# Fitting a nanobody to a Pseudomonas DUF2218 protein

A binder at this site must accommodate aromatic and aliphatic side chains interspersed with charges of both signs, on a mostly helical surface. The chemical problem is to cover the nonpolar patches without burying a charge that has no partner. The target is a DUF2218 domain-containing protein from Pseudomonas, and the binder is a 126-residue nanobody. Every structure and outcome here is computed, and none is measured.

Target sequence: MFNCHADIAMTAPSRCLRRLCRHWSHKFQVRFDETSAHIPFDPAVCELLVIEGGLRATLQSPDRDELVELQAVVVDHLQRMAGEPLQVEWRE

Starting nanobody: QVQLQESGGGLVQAGGSLRLSCAASGGTLDILRMAWFRQAPGKAREFAAGIRVSVGKTDYEDSVKGRFTISRDNAKNTMYLQMNSLKPEDTAVYYCAAADIGSNRPMRDEESYQYWGKGTQVTVSS

This is the structural model for those sequences.
């Protein structure tokens, strides 16, 4: 299992989380509330947590190539949902 | 929602070259993989070449390896297939396909792909 995370600064993290979760609820069994989200891509998982000043994103996958692909997808979606450019540094 | 449009097919003599294009539009942010499949007359549709969109990693069916090159222009959301040293057995309808984030099936598996173009005919004469 491969894992990564990033703390991503943004102006309205709860709104961004909600917008992303609504978008992906059409495809996945997303569970979320005002501060947290669980997005099962199956077998990969993305989790989001509202933190001070932004969102903490975590990804896990049994496939390293899939993890790298999902990093790009998640950042692209978060930027669209946040409505602003984001600085993202994925760490393992 | 994702729409795929192929172009660049046609008639070419053996040994010649063609470049196919596949323009993607709509909700393309969820696309992880794109591929070309081909269906020769009287045969099943088969994988020819594929690319992982974000990392650019490619895969080729053995019979086209070294002759075909798949690439992608991320700014234009367009995938290309450069086909060199064409042979009569390359004659087929070529289909562009895209797999979204909801698929975790292998790149060569036709069932990995949720979006398909209408196909473009490639005919290689001897």
């Amino acid at each position: 299992m491969f894992n990564c995370h990033a703390d991503i600064a943004m102006t309205a993290p709860s709104r961004c989380l909600r917008r992303l979760c609504r978008h992906w609820s059409h495809k996945f069994q997303v569970r979320f509330d005002e501060t947290s989200a669980h997005i099962p891509f199956d077998p990969a998982v993305c989790e989001l947590l509202v933190i001070e000043g932004g969102l903490r994103a975590t990804l896990q996958s049994p496939d390293r190539d899939e993890l790298v692909e999902l990093q790009a997808v998640v950042v692209d979606h978060l930027q669209r949902m946040a409505g602003e450019p984001l600085q993202v540094e994925w760490r393992e | 929602q994702v729409q795929l449009q192929e172009s660049g097919g046609g008639l070419v003599q053996a040994g010649g070259s063609l470049r196919l294009s596949c323009a993607a539009s709509g909700g393309t942010l969820d696309i992880l993989r794109m591929a070309w499949f081909r269906q020769a007359p009287g045969k099943a549709r088969e994988f020819a070449a594929g690319i992982r969109v974000s990392v650019g990693k490619t895969d080729y069916e053995d019979s086209v390896k070294g002759r075909f090159t798949i690439s992608r222009d991320n700014a234009k959301n367009t995938m290309y297939l450069q086909m060199n040293s064409l042979k009569p057995e390359d004659t087929a309808v070529y289909y562009c396909a895209a797999a979204d984030i909801g698929s975790n099936r292998p790149m060569r598996d036709e069932e990995s792909y949720q979006y398909w173009g209408k196909g473009t005919q490639v005919t290689v004469s001897s």

Numbering runs sequentially along each chain, without an antibody scheme. All replacements are in the binder, and each candidate is built from and compared with the current lead, initially the starting nanobody.

## L29E and G102E

The candidate carrying L29E and G102E ranks worse than the start. Binder L29, in CDR1, lies against target H77 and R80, while G102, in CDR3, grazes target F28. With both glutamates, the complex has no reliable placement. Charge may be costly at either spot, but the pair cannot separate them.

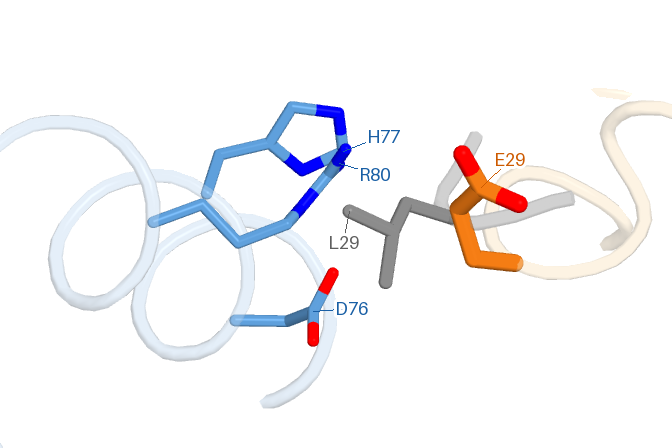
L29E beside target D76, H77 and R80, with the old side chain gray, the new one orange and target residues blue. Throughout, dashed lines are the polar contacts of just the one model drawn; a bond that most other predictions lack is treated as absent in the text.

## L29P and S54E

Together, L29P and S54E are predicted to be harmless, with no clear gain. Proline gives up leucine's packing and only brushes target V73, D76 and R80. In CDR2, glutamate rests against target E69 and A72, which serine hardly reached. Nearby, binder R33 loses its salt bridge to target E69 and binder R52 gains one to target D65. Gains and losses may cancel, and the start remains the lead.

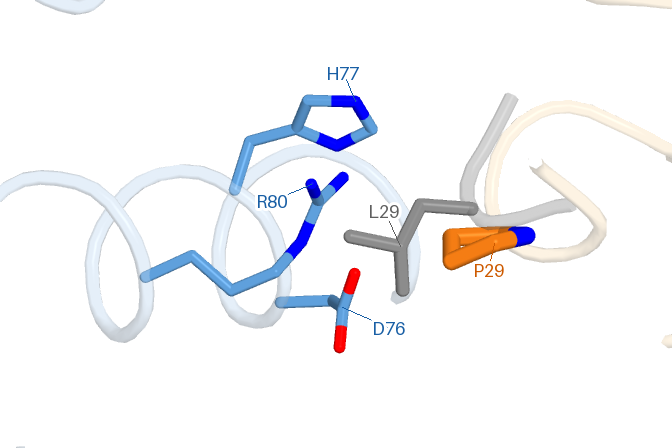
L29P with target D76, H77 and R80.

## I101S

I101S alone is predicted to weaken binding. The CDR3 isoleucine nestles among target W24, F28, F41 and L70, and with serine no dependable pose emerges. A small hydroxyl side chain probably cannot stand in for hydrocarbon in this largely aromatic pocket.

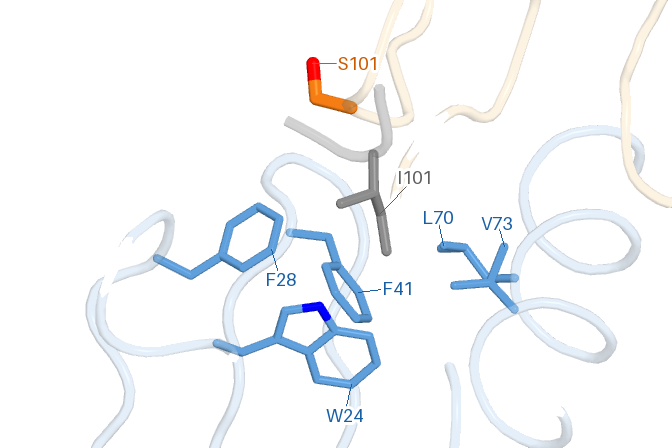
I101S with target W24, F28, F41, L70 and V73.

## L29M and V55I

With L29M and V55I, the modelled interface improves. Methionine keeps the packing on target H77 and R80 and also reaches H23. In CDR2, isoleucine retains valine's contact with target V68 and extends to E69. Both plausibly cover more surface without adding charge, though neither can take sole credit. This candidate becomes the current lead.

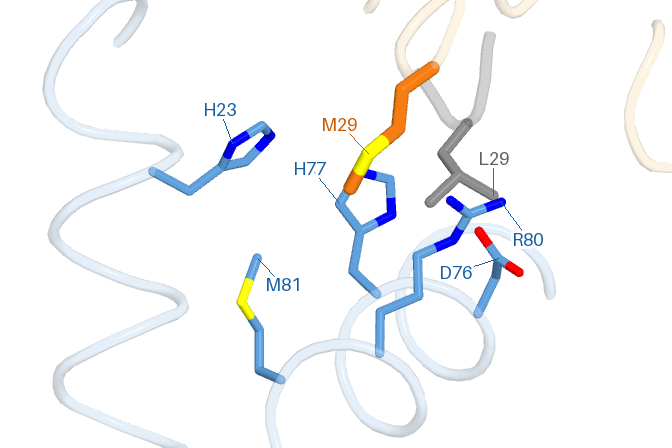
L29M with target H23, D76, H77, R80 and M81.

## L32F and R33L

The modelled interface deteriorates sharply under L32F and R33L, both in CDR1. In the lead, L32 skims target E69 and V73, and R33 forms a salt bridge with E69. The candidate has no credible docking arrangement. The bulky ring may crowd the helix, or leucine may leave the target's carboxylate without a polar partner.

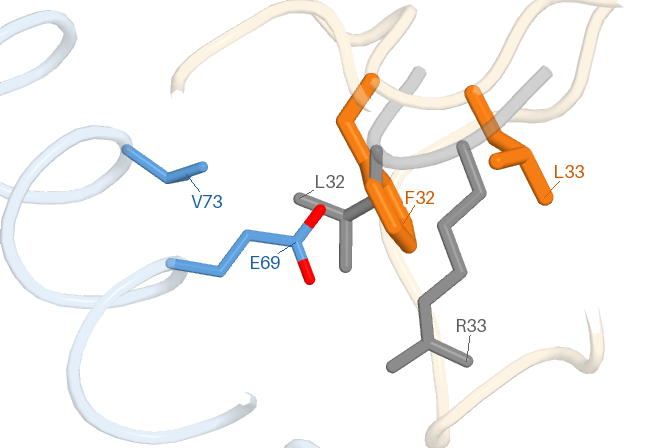
L32F and R33L with target E69 and V73.

## I55P and G102D

Predicted affinity is much lower with I55P and G102D. Binder I55 had covered target V68 and E69, and G102 had just touched target F28, but now the prediction settles on no pose. Proline could distort CDR2, while aspartate brings charge close to an aromatic ring and the target's own acidic residues. Either could be responsible.

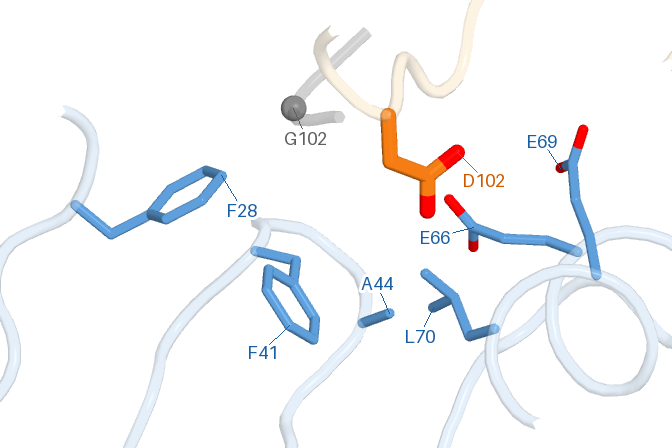
G102D laid onto the earlier design's pose, with target F28, F41, A44, E66, E69 and L70.

## S54M

S54M by itself is predicted to be helpful. Serine makes only glancing contact with target E69 and A72, whereas methionine lies along A72, V73 and D76. Its long, flexible side chain appears to suit this partly nonpolar stretch of helix. Some packing shifts elsewhere, with binder D30 taking over from M29 against target H23. S54M joins the current lead.

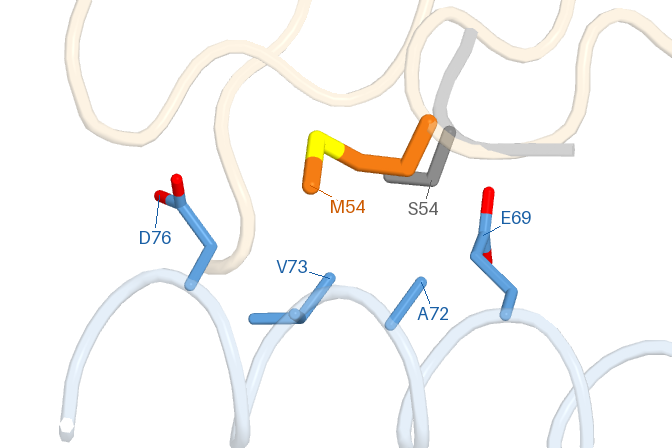
S54M with target E69, A72, V73 and D76.

## D30Y and G102E

Combining D30Y with G102E gives a candidate that ranks far worse. Binder D30, in CDR1, hydrogen-bonds to target H23, W24 and H77 and sits against H23 and K27. Tyrosine is unlikely to reproduce that compact network, and glutamate again replaces the glycine beside target F28. No trustworthy pose remains to show which matters more.

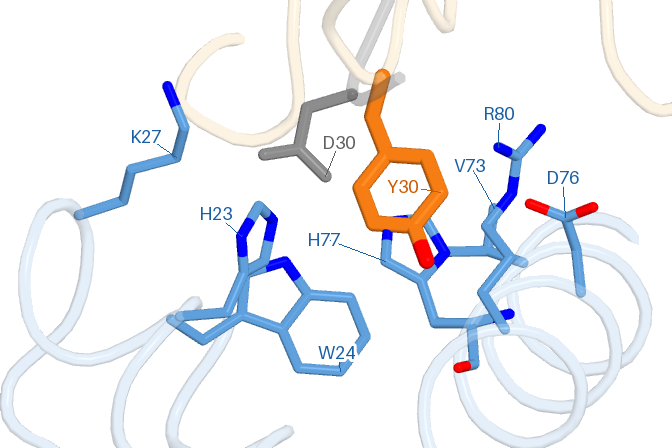
D30Y laid onto the earlier design's pose, with target H23, W24, K27, V73, D76, H77 and R80.

## D100S and I101L

The CDR3 replacements D100S and I101L are predicted to be harmful. Serine reduces the salt bridge with target K27 to a hydrogen bond. Leucine still meets target W24, F28 and F41, but a backbone hydrogen bond replaces the packing on K27, which binder D30 also stops packing against. Since the aromatic contacts survive, the cost may lie in the looser hold on K27 or in leucine's different branching.

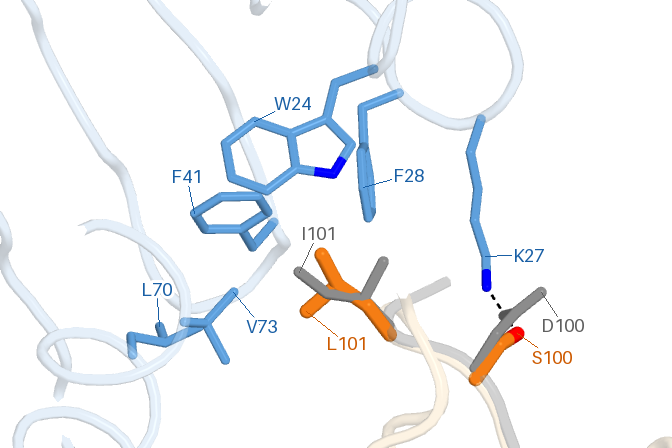
I101L and D100S with target W24, K27, F28, F41, L70 and V73.

## R33H and M54A

With R33H and M54A, predicted affinity is lower. Histidine makes no lasting target contact, so arginine's salt bridge to target E69 disappears. Alanine rests on E69 and abandons methionine's coverage of target A72, V73 and D76, while binder L32 shifts from V73 to E69. Both a charge pair and a packed surface are lost, leaving the cause ambiguous.

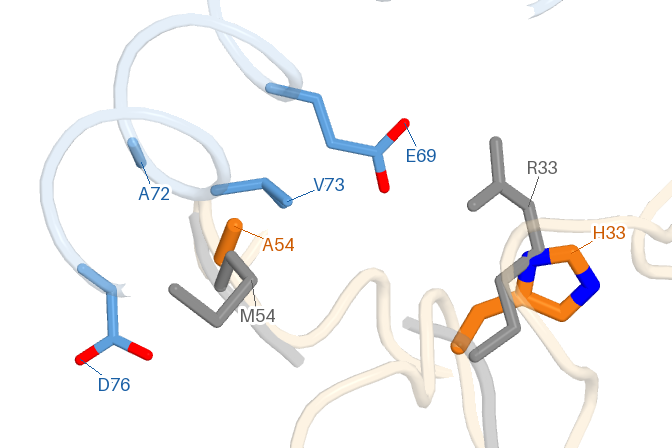
M54A and R33H with target E69, A72, V73 and D76.

## R52K and N104K

The candidate with R52K and N104K ranks better. At CDR2 position 52, arginine in the lead only brushes target D65, E66 and E69, and lysine stays similarly marginal. In CDR3, asparagine's hydrogen bond to the backbone of target D42 gives way to lysine packing on that residue. Extra positive charge near an acidic loop residue may help, but no new salt bridge appears and the contacts do not clearly explain the gain. Both replacements enter the current lead.

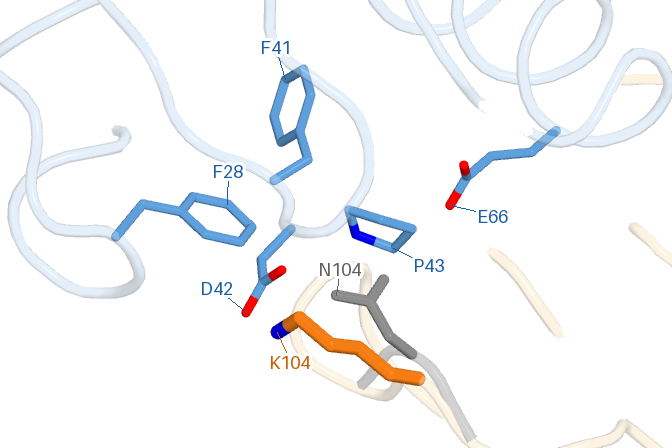
N104K with target F28, F41, D42, P43 and E66.

## R33H and K57S

Pairing R33H with K57S leaves the ranking essentially unchanged. This time histidine hydrogen-bonds to target E69, while serine in CDR2 drops lysine's salt bridge to target D65. New salt bridges from binder K52 to target E69 and from binder D30 to target K27 may compensate. The original bridges therefore seem dispensable in this background, but the lead keeps R33 and K57.

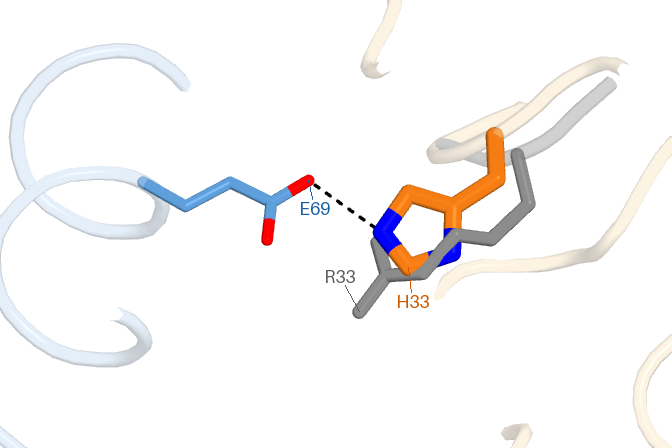
R33H with target E69.

## M54A and I101V

M54A together with I101V is predicted to weaken binding greatly. Alanine scarcely reaches target E69 and A72, and binder L32 loses its contact with target V73. Valine keeps target F28 and F41 but no longer packs against W24 or K27. Shortening both side chains probably leaves the helix and the aromatic pocket poorly covered.

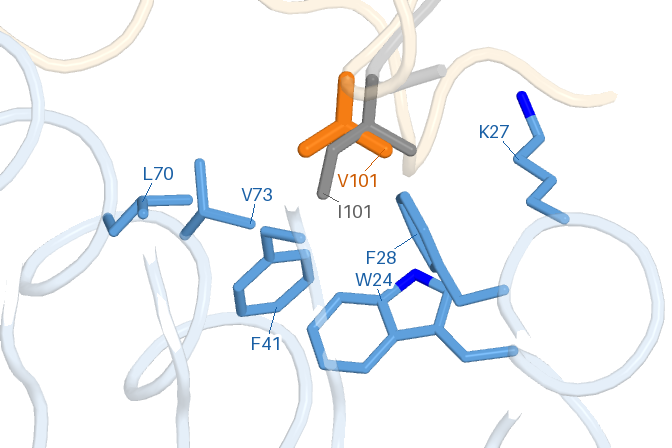
I101V with target W24, K27, F28, F41, L70 and V73.

## D30Y and L32M

Under D30Y and L32M, the modelled interface deteriorates severely. The lead uses D30 to bond with target H23, W24 and H77, and L32 to cover target V73. The candidate cannot be placed with confidence. Tyrosine is the more drastic chemical change and so the likelier cause, though methionine is not cleared.

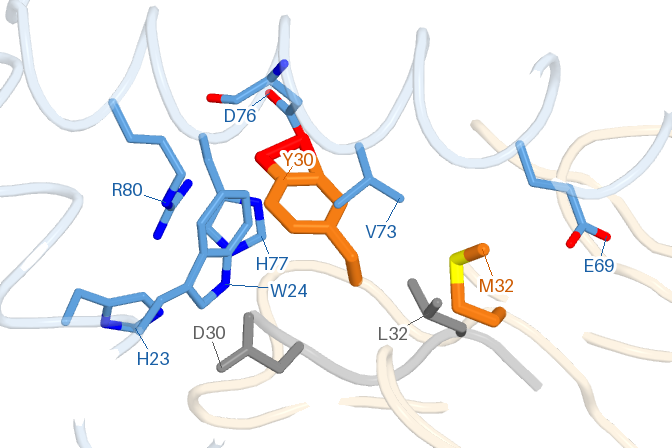
D30Y laid onto the earlier design's pose, with L32M and target H23, W24, E69, V73, D76, H77 and R80.

## I101V

On its own, I101V ranks far worse. Valine still packs against target K27, F28 and F41 but loses W24. Removing a single methylene group is thus enough for a large predicted penalty, suggesting that this side chain must reach the tryptophan. It could also account for much of the loss seen alongside M54A.

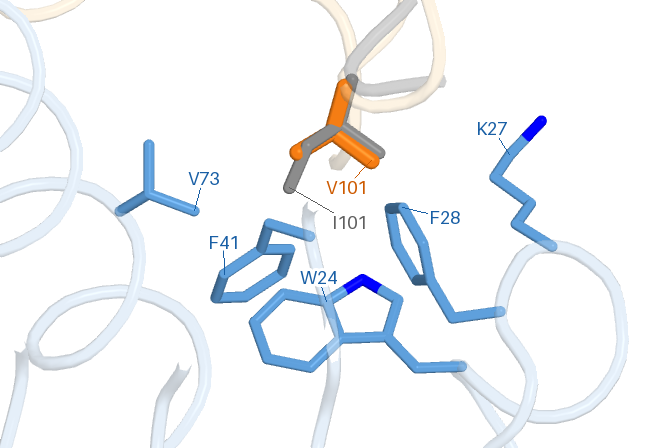
I101V with target W24, K27, F28, F41 and V73.

## D30L and D100Q

Predicted affinity falls steeply with D30L and D100Q, and no convincing pose is found. Leucine cannot make the side-chain hydrogen bonds that D30 forms with target H23, W24 and H77, and glutamine cannot preserve the D100 salt bridge to target K27. This region probably needs acidic partners, although the individual contributions remain unresolved.

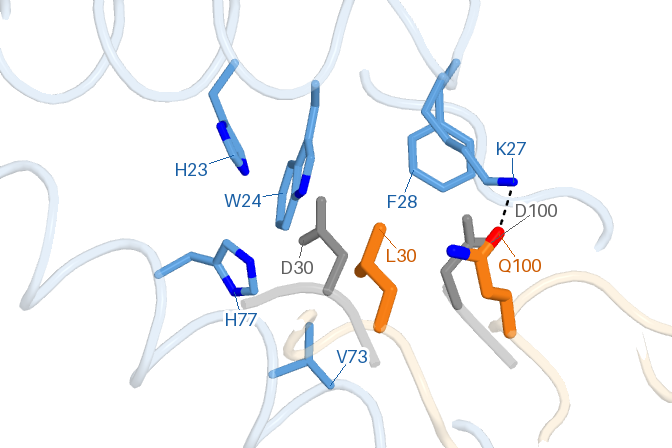
D30L and D100Q with target H23, W24, K27, F28, V73 and H77.

## M54A

As a lone replacement, M54A is predicted to be harmful. Methionine's packing on target A72, V73 and D76 shrinks to faint contact with E69, A72 and V73. This mirrors the gain from S54M and supports the inference that reach along the helix matters here.

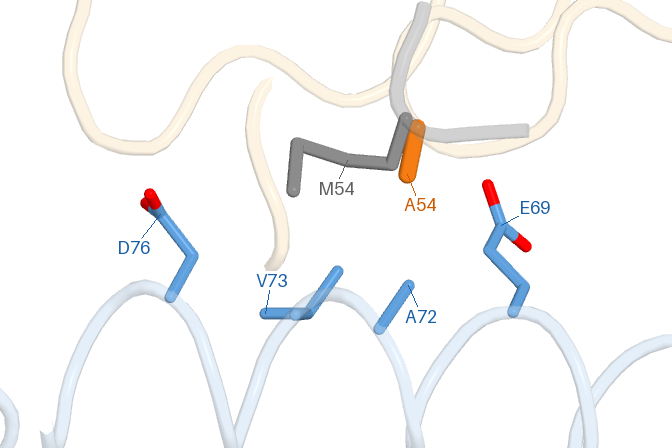
M54A with target E69, A72, V73 and D76.

## What the predictions favor at this site

The best design carries L29M, R52K, S54M, V55I and N104K. It ranks far better than the start, and its modelled interface is of moderate confidence.

Final nanobody: QVQLQESGGGLVQAGGSLRLSCAASGGTMDILRMAWFRQAPGKAREFAAGIKVMIGKTDYEDSVKGRFTISRDNAKNTMYLQMNSLKPEDTAVYYCAAADIGSKRPMRDEESYQYWGKGTQVTVSS

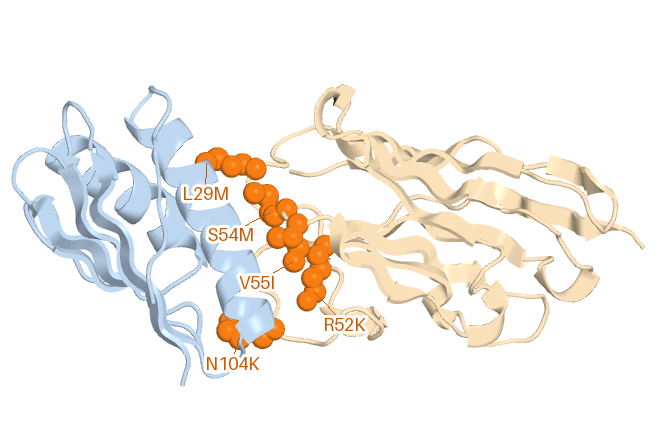
The final complex, with the target pale blue, the binder pale orange and side chains that differ from the start as orange spheres.

The clearest preferences come from single replacements. The predictions favor isoleucine at binder position 101, filling the pocket formed by target W24, K27, F28 and F41, and methionine at 54, spanning target A72, V73 and D76.

Paired replacements give less certain support to aspartate at binder position 30, bonding to target H23, W24 and H77, and at 100, pairing with target K27. Nonpolar side chains complete the packing, with binder M29 against target H23, H77, R80 and M81, L32 against V73, and I55 against E69. The acidic edge formed by target D42, D65 and E69 suits basic partners such as binder K104, K57 and R33, but appears to tolerate rearrangement.

The predictions argue most directly against shortening binder residues 101 or 54. They also discourage bulky or nonpolar replacements for D30, neutralizing D100 and putting an acid in place of G102, although each of these appears only alongside another change.